# Shaping a minibinder interface against YrbL

The target is the PhoP regulatory network protein YrbL from Oleispira, or possibly one domain of it: MNNEIYLTDELIVGKGRDRVCYQHPHDSNLCIKVSISDNKQSKREVSYFNFLNKKNTDLSKISVFRGTVKTDKGLGYTFDLIRDYDKKVSKTLRQCLESQEFSIEWIQPQLNELKNYLISNKICVRDISPSNISCERTPNGVNLLIIDGVSNSNINPLTIRLQSLVNTSIDKAWKGLERKLARIDRALMSNNE

The starting design is a 63-residue minibinder: MKFTLKVLRNAPGLIPWKKGDEVDAEDINKYKVKLEHDGIKLIYRKRTVRLFIKKGIIEIIKQ

Folding the sequences together gives this model.
Amino acid sequence: MNNEIYLTDELIVGKGRDRVCYQHPHDSNLCIKVSISDNKQSKREVSYFNFLNKKNTDLSKISVFRGTVKTDKGLGYTFDLIRDYDKKVSKTLRQCLESQEFSIEWIQPQLNELKNYLISNKICVRDISPSNISCERTPNGVNLLIIDGVSNSNINPLTIRLQSLVNTSIDKAWKGLERKLARIDRALMSNNE
Amino acid sequence: MKFTLKVLRNAPGLIPWKKGDEVDAEDINKYKVKLEHDGIKLIYRKRTVRLFIKKGIIEIIKQ
């Protein structure tokens, strides 16, 4: 109890189907992800981050795992919390597109940079979605980072080590992202008509 | 097909050009158009361009 981090609803910065993400109450550069049911997904992510760290992978466009903490809501997995240059928590790509802060076409160069980064660094992502991409506002523009889904849970271990298989996996996940972007666009066009 | 779009107001995050800029537009296919000005080339869907016209961000001045 005394060594536990207390997590309140006001600290929630995101909620998915498997985990709730809280702002770390004592470190503004960290978030704490707590599983709703079990820790299987988080354990797979940790295993994959250990692999990437052993290979000295460039993780500059990833929210990186930083360790575990005890919380009143269960075991917490800490990750980098992406903030804009004004220190506000960066919005996801889904949020920026749904609010019409960005057009898909305007952000396409940064999306291309993110895809090329994943390919060049051989980073497998199980499922790329607009909700798993953070839009960090910098003084010079917008930088895109992966904030969830960095794991090999649905990817053959040999795929991680062979560049051509990694490229194919990334291409498939990226096509999934493009379909999800098109779905957001369809919803926006319906609302504006 | 080629035409020109005039930017009617600044729209950061939607287009990279500023009020008063005249942007070259060229159809790529039935659904997409290439926009180019000041060394920046971006591909837009035609329905996005139509939306921006409806919202008063851009207008067609040459077709």

The target site includes a loop from Q100 to S103, followed by a helical stretch bearing E105, W106 and P109. A second helical stretch presents D185, L188, M189 and N192, and R137, G141 and V142 lie nearby. The binder approaches with a loop (G13, L14, P16), its fourth strand (L42, Y44, R45) and its helix (R47, T48, L51, K54, K55).

Every structure here is a model, and every verdict on binding is computed from the predicted interface rather than measured. Each step makes one mutation in the parent, the best design so far, and is judged against it.

## R47W

R47W, in the binder's helix, makes predicted binding stronger. The arginine forms a salt bridge with target D185 and rests against M189. Tryptophan gives up the bridge, keeps M189 and also reaches L188. A broad ring over these hydrophobic residues is probably worth more than the ion pair, especially as binder R45 still pairs with D185. W47 is carried forward.

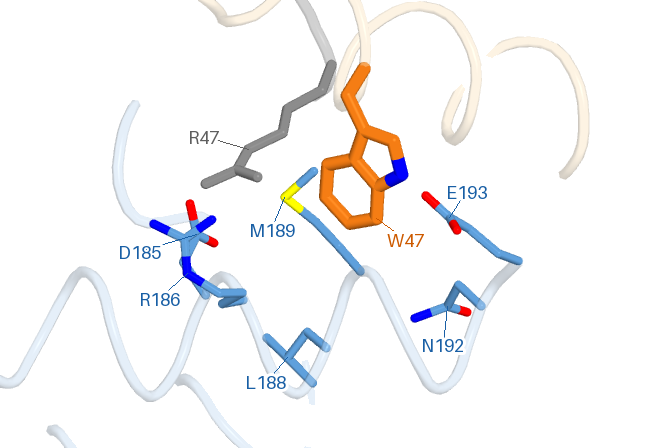
R47W near target D185, L188 and M189, with the old side chain gray, the new one orange and target residues blue. Dashes in these pictures mark polar contacts in a single prediction; some don't hold up in repeat predictions, and the text doesn't count them.

## T48L

With T48L, one position along the helix, predicted binding is much weaker. The threonine lies against target E105 and hydrogen-bonds to it, whereas the variant cannot be docked with confidence. Leucine has no hydroxyl and would put a larger, nonpolar group beside a carboxylate, a likely mismatch. T48 stays.

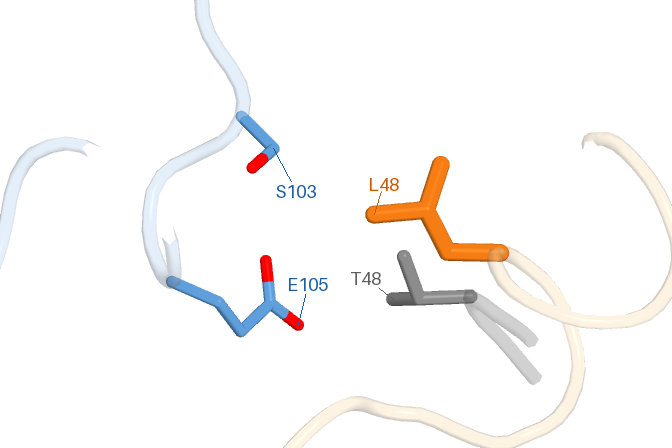
T48L beside target S103 and E105.

## L14P

The loop mutation L14P greatly weakens predicted binding. Binder L14 touches target F102 and S103 and makes a backbone hydrogen bond to S103. Proline has less reach, lacks an amide hydrogen and constrains the backbone. Any of these could matter, but the variant's placement is too uncertain to tell them apart.

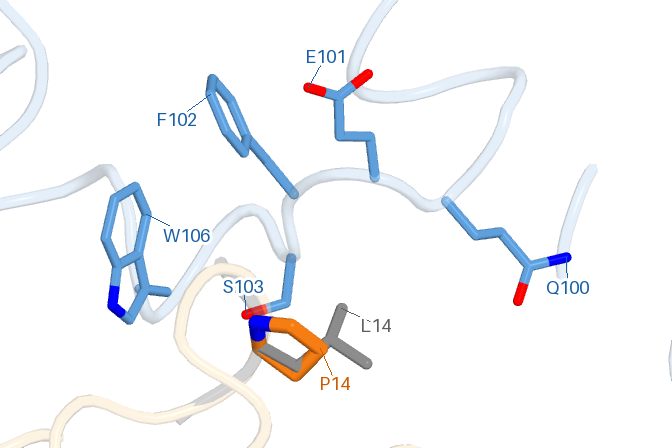
L14P laid onto the parent's pose, near target F102, S103 and W106.

## G13A

Predicted binding is much weaker with G13A, in the same loop. The glycine makes a main-chain hydrogen bond with the main chain of target S103. Alanine could in principle do likewise, yet no reliable complex emerges. Glycine may allow a close approach or a backbone conformation that even a methyl group hinders.

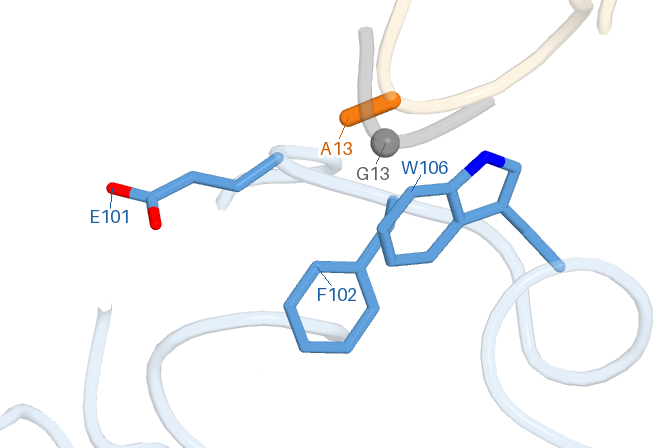
G13A with target E101, F102 and W106.

## R45Q

R45Q, on the fourth strand, leaves predicted binding far weaker. The arginine forms salt bridges with target E105 and D185, linking both helical stretches, and adds a backbone hydrogen bond to E105. With glutamine, shorter and neutral, the binder has no dependable placement. The two acids appear to need this positive charge between them.

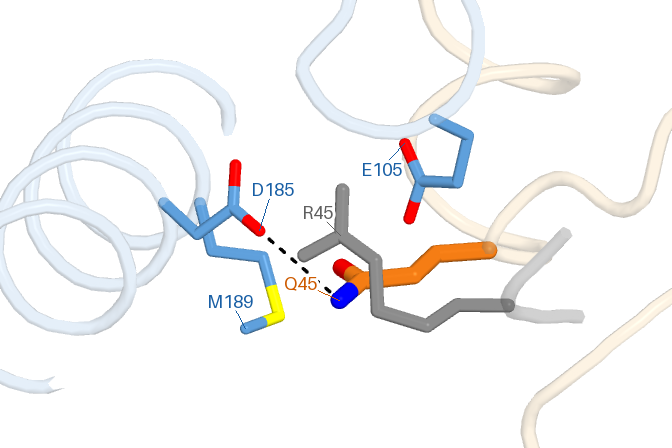
R45Q with target E105, D185 and M189.

## Y44H

Mutating the neighbouring strand position, Y44H, also makes predicted binding much weaker. The tyrosine lies against target E105, while the histidine variant yields no trustworthy arrangement. That contact alone hardly explains so large a loss; the bigger ring may also support the binder's own structure.

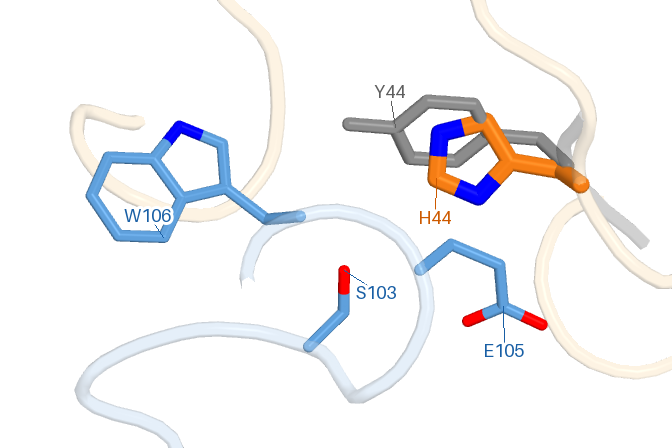
Y44H near target S103, E105 and W106.

## L51F

For L51F, in the helix, the result is much weaker predicted binding. The parent's leucine touches target N192. Phenylalanine retains that contact and extends to Q100, but binder K55 loses its hydrogen bond to Q100. The ring plausibly intrudes on this polar pairing, so an added contact need not be a gain. L51 is retained.

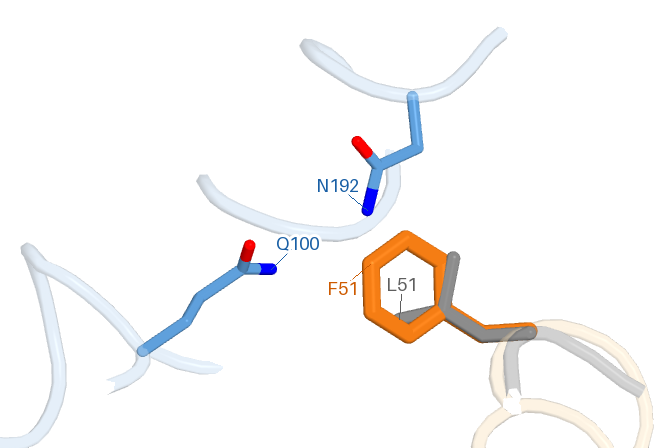
L51F with target Q100 and N192.

## L42F

L42F, on the fourth strand, strengthens predicted binding. Leucine reaches only target P109, whereas phenylalanine spans E105, W106 and P109. Tryptophan and proline rings are good partners for an aromatic side chain, and fuller coverage of this helical surface probably explains the gain. The parent now carries F42 and W47.

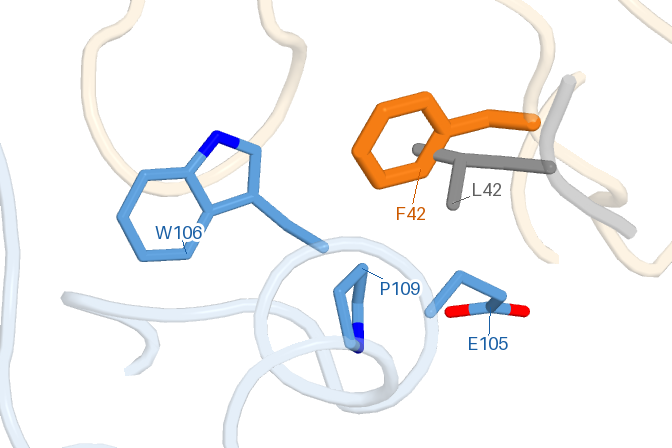
L42F against target E105, W106 and P109.

## L14A

Back in the loop, L14A gives much weaker predicted binding. The parent's contacts with target F102 and S103 give way to an uncertain docking. Unlike proline, alanine preserves the backbone amide, so the two results together suggest that the leucine side chain itself matters, probably through its hydrophobic fit with F102.

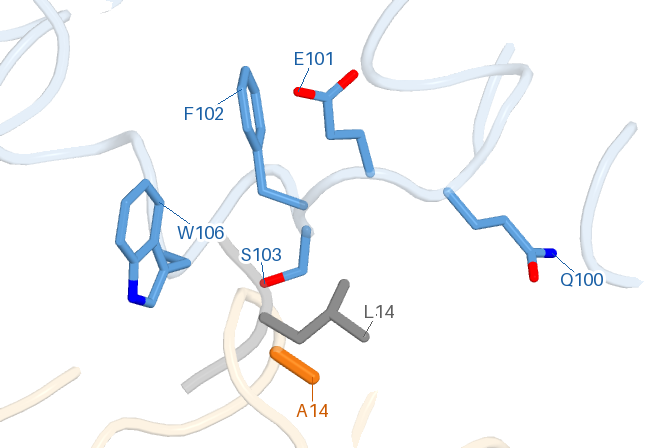
L14A near target F102, S103 and W106.

## K55N

Predicted binding becomes far weaker with the helix mutation K55N. Lysine hydrogen-bonds to target Q100, while asparagine makes no consistent contact with the target. Although it can form hydrogen bonds, it is probably too short to bridge the gap. This agrees with L51F, which loses the same bond.

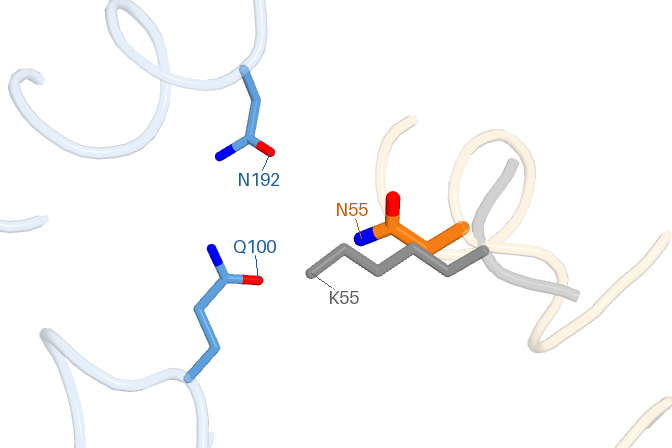
K55N with target Q100 and N192.

## G13V

G13V makes predicted binding much weaker. As with alanine, the model cannot settle on a complex, so the glycine's main-chain bond to target S103 has no dependable counterpart. Branched valine would only worsen any crowding or backbone strain, which supports a need for glycine here.

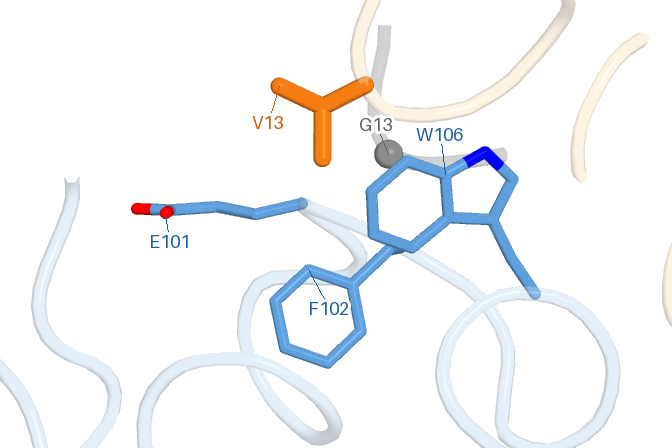
G13V with target E101, F102 and W106.

## Y44K

Under Y44K, predicted binding is far weaker. A lysine might seem a natural partner for target E105, which the tyrosine touches, but the variant finds no convincing position on the target. Neither lysine nor histidine substitutes, suggesting that tyrosine's broad ring counts for more here than a possible charge pair.

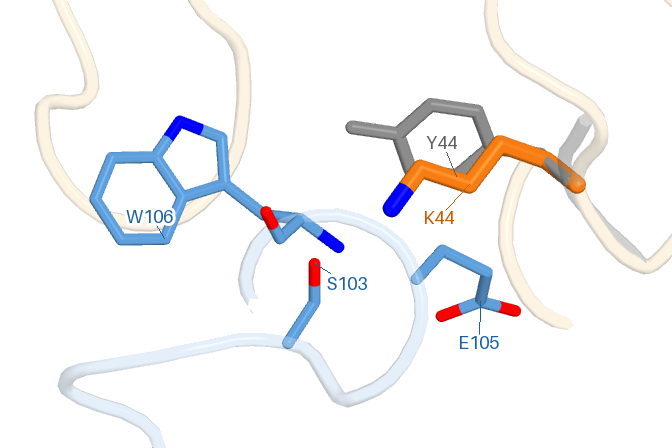
Y44K laid onto the parent's pose, near target S103, E105 and W106.

## P12F

The loop mutation P12F gives stronger predicted binding. Proline only grazes target E101. Phenylalanine instead settles against W106, R137, G141 and V142, extending the interface. The likely benefit is burial of its ring against the tryptophan and valine, with the small glycine leaving room. F12 joins F42 and W47 in the parent.

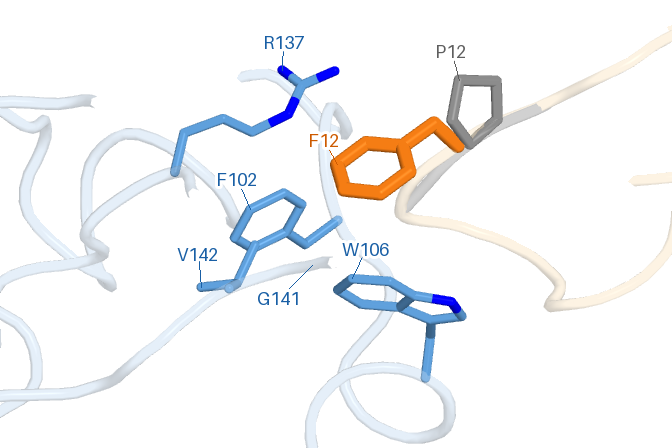
P12F with target W106, R137, G141 and V142.

## F42Y

With F42Y, predicted binding is weaker. The parent's phenylalanine covers target E105, W106 and P109, but tyrosine holds no lasting contact with the target. The only chemical difference is a hydroxyl, which may not fit or may be costly to strip of water. F42 stays.

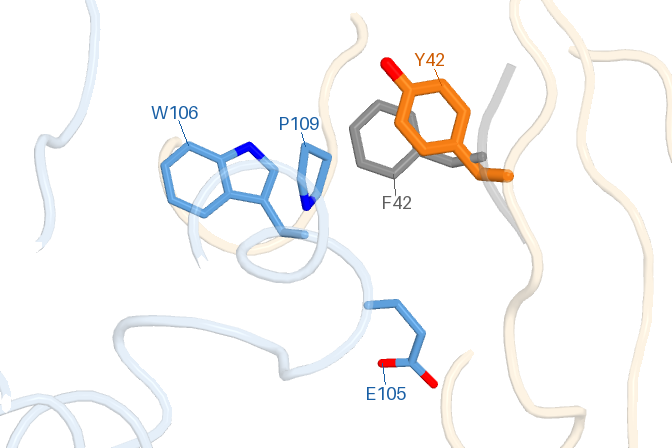
F42Y beside target E105, W106 and P109.

## F12K

F12K leads to much weaker predicted binding. Phenylalanine's contacts with target W106, R137, G141 and V142 are replaced by an ill-defined complex. Lysine would bring a positive charge close to R137 and cover the nonpolar surface poorly, which may explain the loss. F12 is kept.

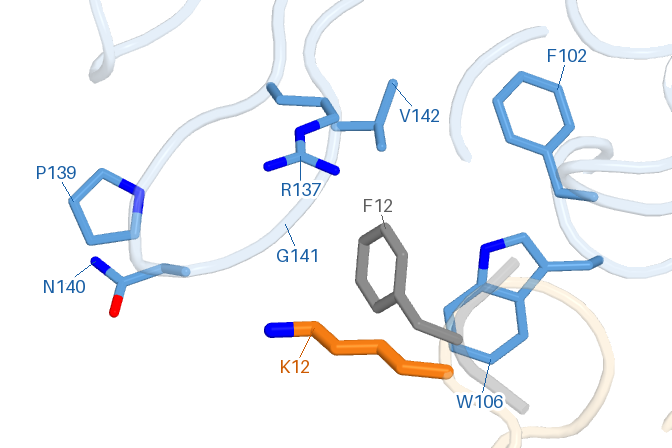
F12K with target W106, R137, G141 and V142.

## The resulting design

The best design overall is P12F/L42F/R47W, with a confidently modelled interface and much stronger predicted binding than the start.

Its sequence is: MKFTLKVLRNAFGLIPWKKGDEVDAEDINKYKVKLEHDGIKFIYRKWTVRLFIKKGIIEIIKQ

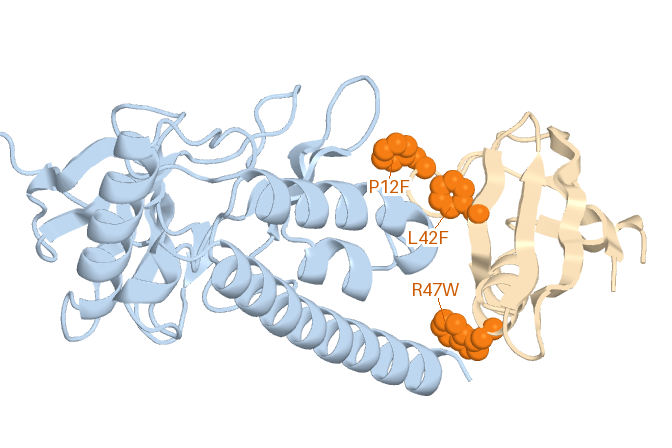
The whole final complex, with the target pale blue, the binder pale orange and the side chains that differ from the start as orange spheres.

## What this target wants

The predictions favor aromatic side chains where the target offers nonpolar surface: binder F12 against target W106 and V142, F42 against W106 and P109, and W47 over L188 and M189.

They also favor preserving the starting design's close fits. Binder G13 and L14 hold the target loop at F102 and S103, apparently requiring glycine and a sizeable hydrophobic side chain, respectively. Target E105 is best served by the ring of binder Y44, the hydroxyl of T48 and the charge of R45, which also pairs with target D185. Binder K55 supplies a long hydrogen-bond donor for target Q100. Binder P16 touches target W106 and K54 bonds to the backbone of target N192, though neither is tested.

On the binder, the predictions argue against a side chain at 13, a smaller one at 14, lysine at 12, histidine or lysine at 44, an added hydroxyl on the ring at 42, a bulky ring at 51, and loss of the polar contacts at 45, 48 and 55.